# Substitutions in an antibody Fv against a bacterial XRE family transcriptional regulator

Target, the XRE family regulator: MPSKLIPAVAETVKSLRKSSGLTQEELAAAAELDRTYISGIERGVRNVSLSSIEKLSNALSMTLPDFFDELRNVLIQRDAD

Starting Fv: VH: EVQLVQSGAEVKKPGASVKVSCKASGYTFTNYAIHWVRQAPGQGLEWMGRIATETGKTNYAQKFQGRVTMTRDTSISTAYMELSRLRSDDTAVYYCARYPFDYWGQGTLVTVSS VL: QSVLTQPPSVSEAPRQRVTISCSGSSSNFEDLDVHWYQQLPGKAPKLLIYYDSRRAAGVSDRFSGSKSGTSASLAISGLQSEDEADYYCAAEDDNTGDFVFGGGTKLTVL

The two are predicted to dock like this:
Amino acid sequence: MPSKLIPAVAETVKSLRKSSGLTQEELAAAAELDRTYISGIERGVRNVSLSSIEKLSNALSMTLPDFFDELRNVLIQRDAD
Amino acid sequence: EVQLVQSGAEVKKPGASVKVSCKASGYTFTNYAIHWVRQAPGQGLEWMGRIATETGKTNYAQKFQGRVTMTRDTSISTAYMELSRLRSDDTAVYYCARYPFDYWGQGTLVTVSS
Amino acid sequence: QSVLTQPPSVSEAPRQRVTISCSGSSSNFEDLDVHWYQQLPGKAPKLLIYYDSRRAAGVSDRFSGSKSGTSASLAISGLQSEDEADYYCAAEDDNTGDFVFGGGTKLTVL
């Protein structure tokens, strides 16, 4: 079965980054992660670590509950497609 | 409920500047970047740039670098686009939109004529 | 900056299917997200499709998007006269944040 979570996390990170008006490079700098790692997450080709999710949430000025609320919404939307 | 309401049409002479406003309502303004897109008469859409409304950080299309300034005032949920050194080929309808462009302003006609 | 090429016009009969293409000039086109907008005469553009194939809220399932290689497509089935409009593809470079629109395609329903 294809993964549901990896593409949902990819969409969530990309959506939040773009809504905030950040480039991948700017998000990477704020999260202290490599830009290629961000690109890999957003393309759905990387299995993101939990610690990286926390760094990304902080860089996006979101609490972890708010980040996971958005991920939940993305999962719901993708299931309806 | 979500609305982007722009300032009214303007007529300018070459060499002048224009500043178009875009007032947001019905959502948390600082959660969404505001983009500016223009459309000359009978022509396609042309992206001008965006502003991150939380931070004020901007990214401008190369064509407009040095002539465009995008700002915002979070206290009144309003974004601004100023284009300087106007010329006749800047005549266009100017739109604001929030990412992912699900909502657009009504457009502001700017006419540049000598 | 990517250049997005669309046919200037397409036409098709009512109730038929039409596709509108969008070709990217850069080798990284398949990594870019493609969005599609409808613009009725005298109106602001309206989002139809985002992230290549995701329909926007309230958009009929007669509209669908796809992307492969250096080309993206918008398909409209069951054509209706109110589908007569200009259609634009757009893409954002995820690295630079630059955004670009295609030249637009005028759809005529004969």
């Amino acid at each position: 079965m294809p993964s549901k979570l990896i593409p949902a996390v990819a969409e969530t990170v990309k959506s939040l980054r773009k809504s905030s008006g950040l480039t991948q490079e700017e998000l990477a700098a704020a999260a202290e992660l490599d830009r290629t790692y961000i690109s890999g997450i957003e393309r759905g080709v990387r299995n993101v670590s939990l610690s990286s999710i926390e760094k990304l949430s902080n860089a996006l000025s979101m609490t972890l509950p708010d980040f996971f609320d958005e991920l939940r919404n993305v999962l719901i939307q993708r299931d309806a497609d | 409920e979500v609305q982007l309401v722009q300032s009214g049409a303007e007529v300018k002479k070459p060499g002048a500047s224009v500043k178009v406003s875009c007032k947001a309502s019905g959502y948390t303004f600082t959660n969404y970047a505001i983009h500016w897109v223009r459309q000359a008469p009978g022509q396609g859409l042309e992206w001008m740039g965006r502003i991150a409304t939380e931070t004020g950080k901007t990214n401008y299309a190369q064509k407009f670098q040095g002539r465009v300034t995008m700002t915002r005032d979070t206290s009144i949920s309003t974004a601004y686009m100023e284009l300087s050194r106007l010329r006749s080929d800047d005549t266009a309808v100017y739109y604001c939109a929030r990412y992912p462009f699900d909502y657009w302003g009504q457009g502001t006609l700017v006419t540049v004529s000598s | 900056q990517s250049v997005l090429t669309q046919p200037p016009s397409v036409s098709e009969a009512p109730r038929q299917r039409v596709t509108i293409s969008c070709s990217g000039s850069s080798s990284n086109f398949e990594d870019l997200d493609v969005h599609w907008y409808q613009q009725l005469p005298g109106k602001a553009p309206k989002l139809l499709i985002y992230y290549d194939s995701r329909r926007a809220a309230g958009v009929s399932d007669r509209f669908s998007g796809s992307k492969s290689g250096t080309s993206a497509s918008l398909a409209i089935s069951g054509l209706q006269s109110e589908d007569e409009a200009d259609y634009y593809c757009a893409a954002e470079d995820d690295n630079t944040g630059d955004f670009v629109f295609g030249g637009g395609t005028k759809l005529t329903v004969l």

Numbering is sequential along each chain, not by an antibody scheme. Binder residues carry VH or VL, and unprefixed residues belong to the target.

The site comprised a helical stretch from E11 to S20, the loop holding G21 and T23, Q24 to E26 just beyond it, and nearby R35, E42, Q77, R78 and D81. In the starting model, VH lay over K18, S19 and G21 and paired with E26. VL met K14, R17 and K18 with acidic side chains, while its CDR-L2 faced E11 and D81. All structures and outcomes here were computed, not measured, and real binding may differ.

Each round was built on the best design so far, called the template.

## CDR-L2 and the surface around K18 and S19

In round 1, VL Y51→I + VL R54→N + VL G97→K was predicted to bind far worse than the starting template. VL Y51 had rested against E11 and K14, VL R54 had formed salt bridges with E11 and D81, and VL G97 had grazed T23. The variant could not be placed reliably, so lost packing and charge pairing were only plausible causes.

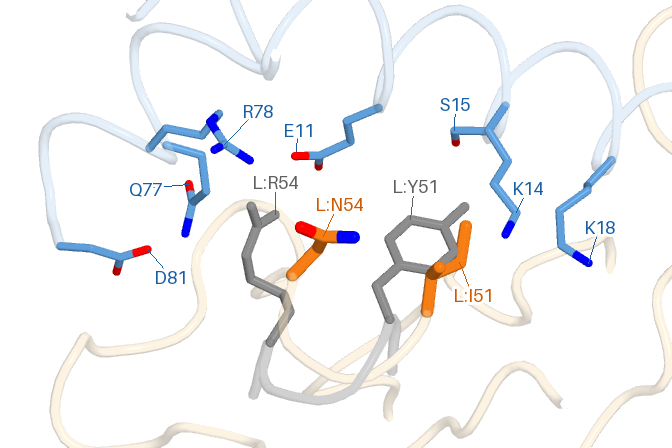
VL R54→N and VL Y51→I, with old side chains in gray, new ones in orange and target residues, including E11, K14 and D81, in blue. In every panel, a dashed line is a polar contact in that particular model; the text counts only contacts that most of the models share.

Round 2, VH R50→F + VH Y99→S, yielded a binder expected to grip about as firmly as the template. VH F50 lay against G21 instead of hydrogen bonding to its backbone, while VH S99 exchanged packing on K18 for a bond to that residue's backbone. These trades may have balanced out. Neither substitution was kept.

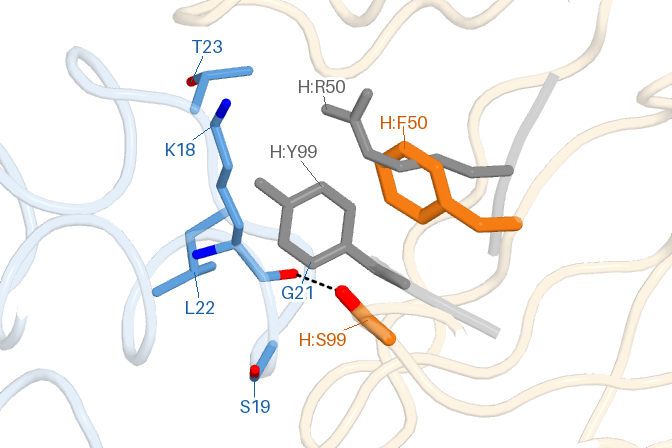
VH Y99→S and VH R50→F beside K18, S19 and G21.

Benchmarked against the template in round 3, VH Y99→A + VL D94→N ranked higher for predicted binding. VL D94 had paired with R17 and K18 but sat near the acidic E42. Neutral asparagine held those basic residues through hydrogen bonds and added a backbone bond with Q24, plausibly also easing repulsion. VH A99 gave up packing on K18, which VL Y51 now reached. Their separate effects were unknown, and both substitutions entered the template.

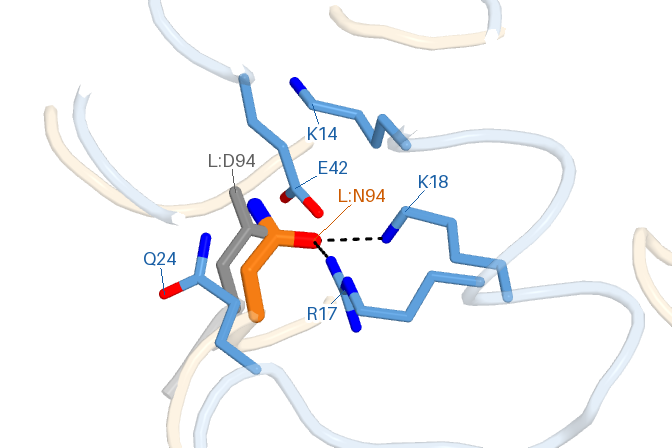
VL D94→N among R17, K18, Q24 and E42.

Round 4 evaluated VH A33→V + VH P100→L, and the computed call was favorable. VH V33 preserved the backbone hydrogen bond with S19. Where proline had only brushed S19, VH L100 packed against S15 and K18, and VH K57 gained a bond to the G21 backbone. Fuller coverage of the helix may have helped. Both substitutions were carried forward.

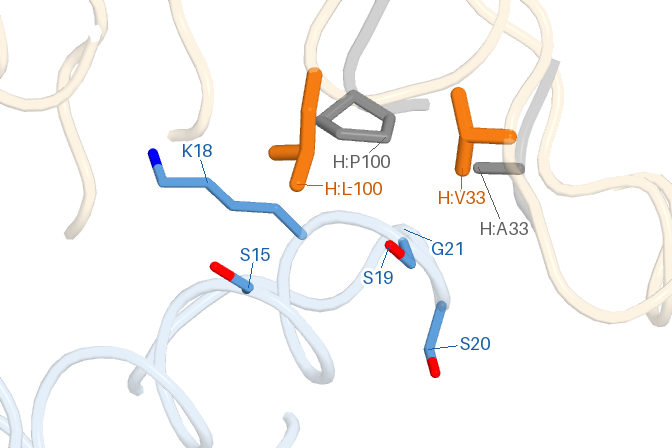
VH A33→V and VH P100→L along S15, K18, S19 and G21.

Versus that template, VH A99→F + VL N95→S was predicted to bind about equally well in round 5. The phenyl ring extended alanine's contact with S19 to S15 and K18, but VH L100 lost its packing there, so the ring seemed to take over surface already covered. VL S95 largely gave up asparagine's contact with R35. The template stood.

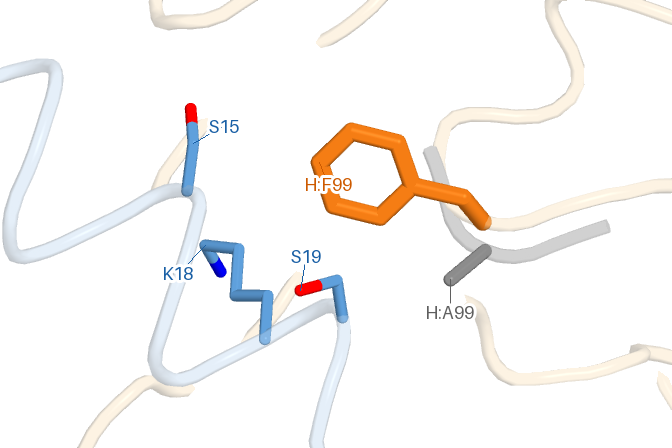
VH A99→F next to S15, K18 and S19.

Round 6, VH A99→F + VH F101→L + VL E92→D, gave a binder modelled to grip more firmly than the template. VH F99 again took over from VH L100, and the shorter VL D92 kept the salt bridge with K18 without packing against it. VH position 101 made no lasting target contact before or after. The contacts did not explain the difference from round 5, which could have come from either added substitution or from retaining VL N95. All three substitutions joined the template.

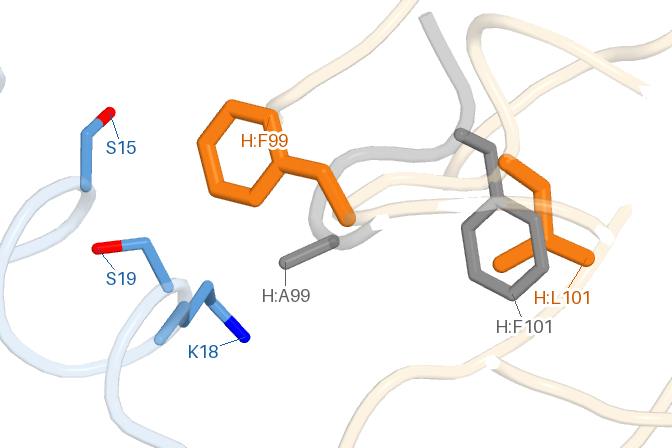
VH A99→F and VH F101→L, shown with S15, K18 and S19.

In round 7, VH F99→Y + VL R54→N ranked far below the template for predicted binding and was dropped. Tyrosine still lay against K18 and S19, and it hydrogen bonded to S15. VL N54, short and neutral, scarcely reached E11 and lost arginine's salt bridges with E11 and D81. That looked the likelier cause, although it was not tested alone.

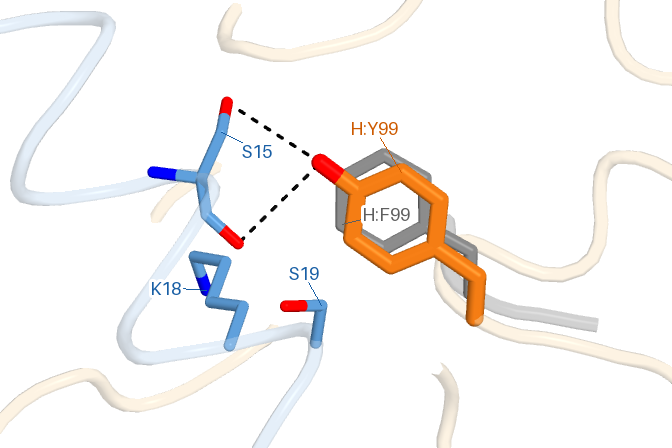
VH F99→Y facing S15, K18 and S19.

## CDR-H1 and the K14 and K18 patch

The predicted effect of VH N31→F + VH L100→I in round 8 was neutral, and the template was unchanged. Old and new side chains alike only skimmed the target, VH position 31 at S19 and VH position 100 at K18. Hydrophobic groups presumably offered little with so little surface to bury them against.

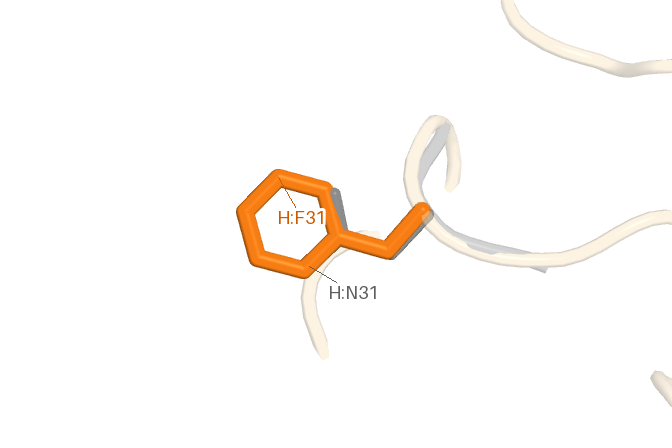
VH N31→F, with no target residue near enough to draw.

In round 9, VH L100→R + VL D33→Y + VL G97→R was expected to bind far worse than the template and was set aside. No dependable pose emerged. VL D33 had formed salt bridges with K14 and K18, while the other two positions had been marginal contacts. Removing an acid and adding two arginines probably made a poor match for this basic patch.

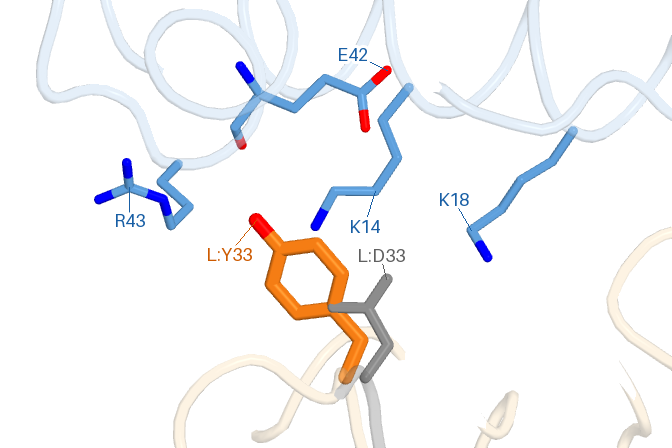
VL D33→Y near K14, K18 and E42, with the variant laid onto the template's pose.

Round 10, VH V33→E + VL Y51→K, produced a binder predicted to hold far less firmly than the template, and it was not kept. VH V33 had bonded to S19 through its backbone, and VL Y51 had spread across E11, K14 and K18 while hydrogen bonding to S15. The new pose was uncertain, but lysine would remove that broad ring and bring positive charge near the target's lysines.

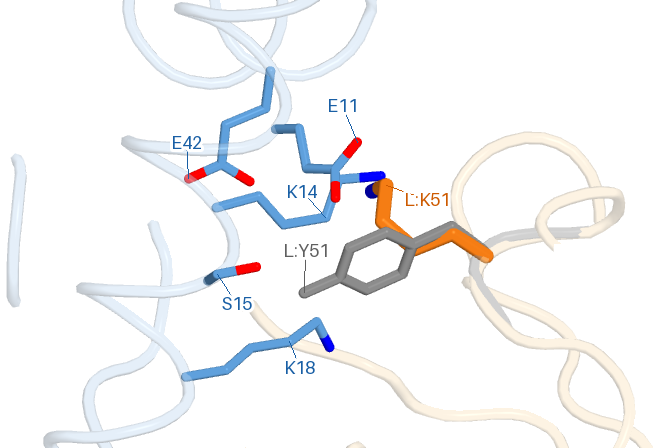
VL Y51→K overlaid on the template's pose, with E11, K14, S15 and K18.

## CDR-L3 and CDR-H2 around R17, G21 and Q24

Benchmarked against the template in round 11, VL R54→H + VL N94→D + VL N95→E ranked far lower for modelled binding and was dropped. Histidine hydrogen bonded to E11 and R78 but lacked arginine's salt bridges. VL D94 regained ion pairs with R17 and K18, along with the like-charge approach to E42, and VL E95 stayed against R35. The first two changes were plausible culprits, consistent with rounds 7 and 3.

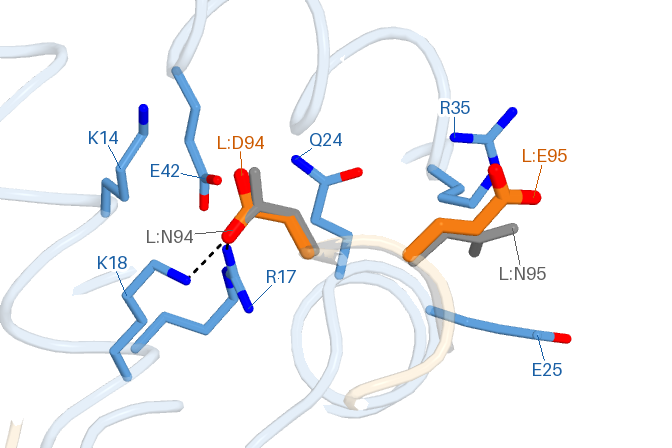
VL N94→D and VL N95→E amid R17, K18, Q24, R35 and E42.

Round 12 evaluated VH K57→R + VL N94→I, and the computed call was strongly unfavorable. VH R57 kept the salt bridge with E26 but lost the bond to the G21 backbone. VL I94 retained only packing on Q24, without the hydrogen bonds to R17, K18 and Q24. A nonpolar side chain seemed ill suited to such polar surroundings, though either substitution could have contributed. Neither was retained.

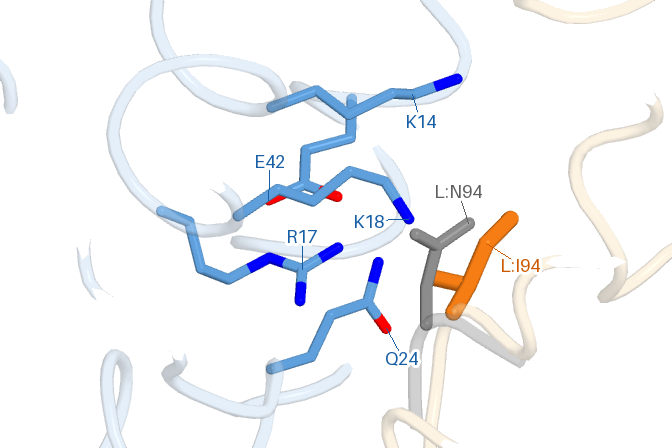
VL N94→I beside R17, K18 and Q24.

Versus the template, VH A52→I + VL D92→S was predicted to bind far worse in round 13 and was discarded. Its placement was unreliable, leaving two possible explanations. Branched isoleucine may have crowded S20 and G21, which alanine had lightly touched, and serine could not supply the charge that had paired with K18.

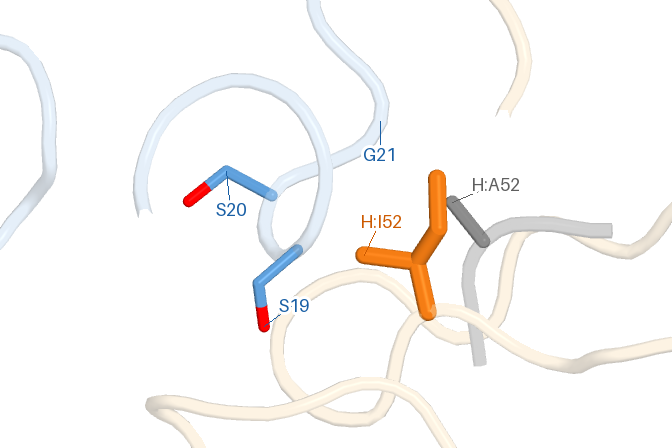
VH A52→I next to S19, S20 and G21.

## The E11 side, the outer loops and K18

Round 14, VL Y50→P + VL R54→L, yielded a binder expected to grip far less firmly than the template, which stayed in place. Neither new residue held steady contact, and the salt bridges with E11 and D81 disappeared. Farther away, VH Y32 and VH V33 lost their hold on S19. Framework residue VL Y50 had only grazed E11, but proline there may have disturbed the adjoining loop and shifted the whole fit.

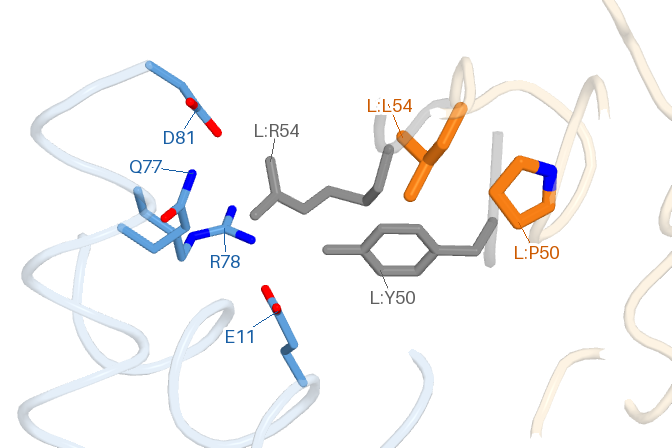
VL R54→L and VL Y50→P opposite E11, Q77, R78 and D81.

In round 15, VH E54→K + VL N28→K ranked about level with the template for predicted binding and was not adopted. Neither position engaged the target consistently before or after, which probably explained why added positive charge was tolerated there.

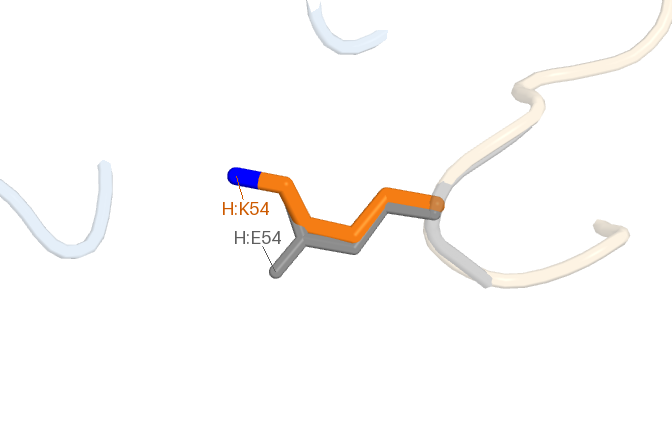
VH E54→K, with no target residue within drawing range.

For VH F99→L + VL Y50→D in round 16, the predicted effect was strongly unfavorable, and the template stood. Leucine only brushed K18 and S19, where the ring had also covered S15, and VL D50 made no lasting contact. VH Y32 and VH V33 again came away from S19, and VL D33 stopped packing on K14. Because smaller residues at VH position 99 had been tolerated earlier, ring loss was not a sure explanation; an acid near E11 may also have hurt.

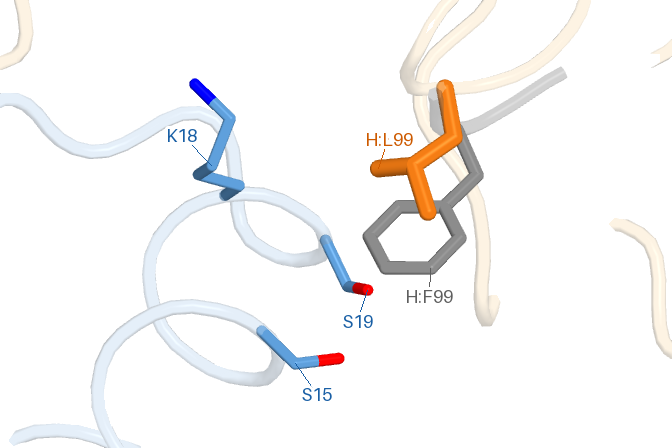
VH F99→L alongside S15, K18 and S19.

In round 17, VL Y50→H + VL D92→F was modelled to bind far worse than the template and was not kept. There was no trustworthy pose to inspect. Phenylalanine replaced a small acid paired with K18 by a bulky, uncharged ring, a likely cost, but its effect could not be separated from the framework change near E11.

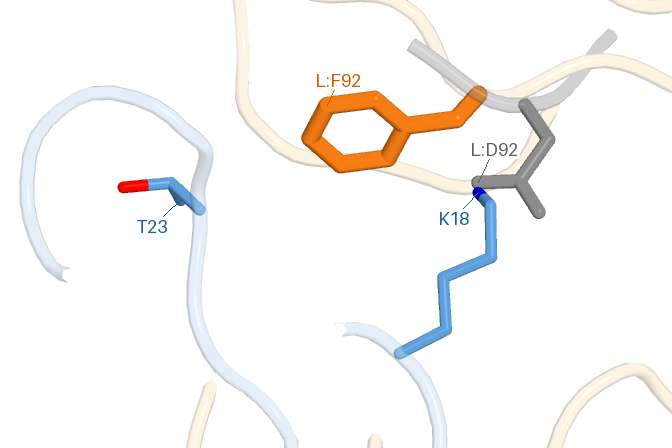
VL D92→F near K18 and T23, superimposed on the template's pose.

## The whole interface

The best design came from round 6 and was predicted to bind far better than the start, with a confidently modelled interface. It carried VH A33→V + VH Y99→F + VH P100→L + VH F101→L + VL E92→D + VL D94→N.

Final Fv: VH: EVQLVQSGAEVKKPGASVKVSCKASGYTFTNYVIHWVRQAPGQGLEWMGRIATETGKTNYAQKFQGRVTMTRDTSISTAYMELSRLRSDDTAVYYCARFLLDYWGQGTLVTVSS VL: QSVLTQPPSVSEAPRQRVTISCSGSSSNFEDLDVHWYQQLPGKAPKLLIYYDSRRAAGVSDRFSGSKSGTSASLAISGLQSEDEADYYCAADDNNTGDFVFGGGTKLTVL

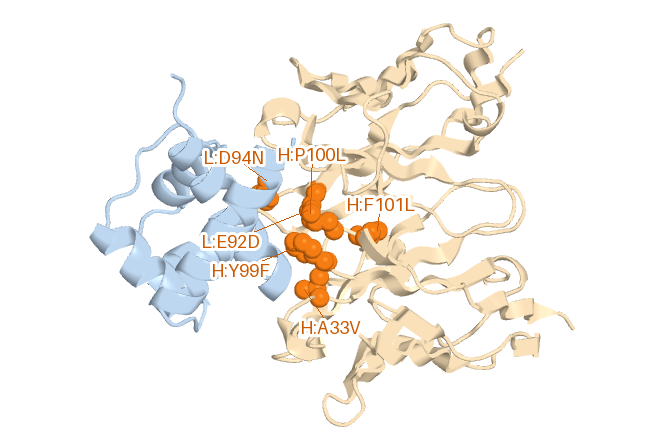
The final complex, with the target pale blue, the binder pale orange and side chains that differ from the start as orange spheres.

The predictions favored matching the target's charges locally: acids at VL positions 33 and 92 for the K14 and K18 patch, arginine at VL position 54 for E11 and D81, and lysine at VH position 57 for E26 and the G21 backbone. At VL position 94, where R17 and K18 lay close to E42, they favored neutral, hydrogen-bonding asparagine. The rings of VL Y51 and VH F99 covered the helix, although VH position 99 accepted smaller residues in some settings, and VH Y32 and the VH V33 backbone held S19.

Because substitutions always came in groups, these preferences remained inferences. The predictions disfavored variants that removed the charged partners of K14, K18 or E11, added positive charge beside the target's lysines, made VL position 94 acidic or hydrophobic, or replaced VL Y50 or VL Y51.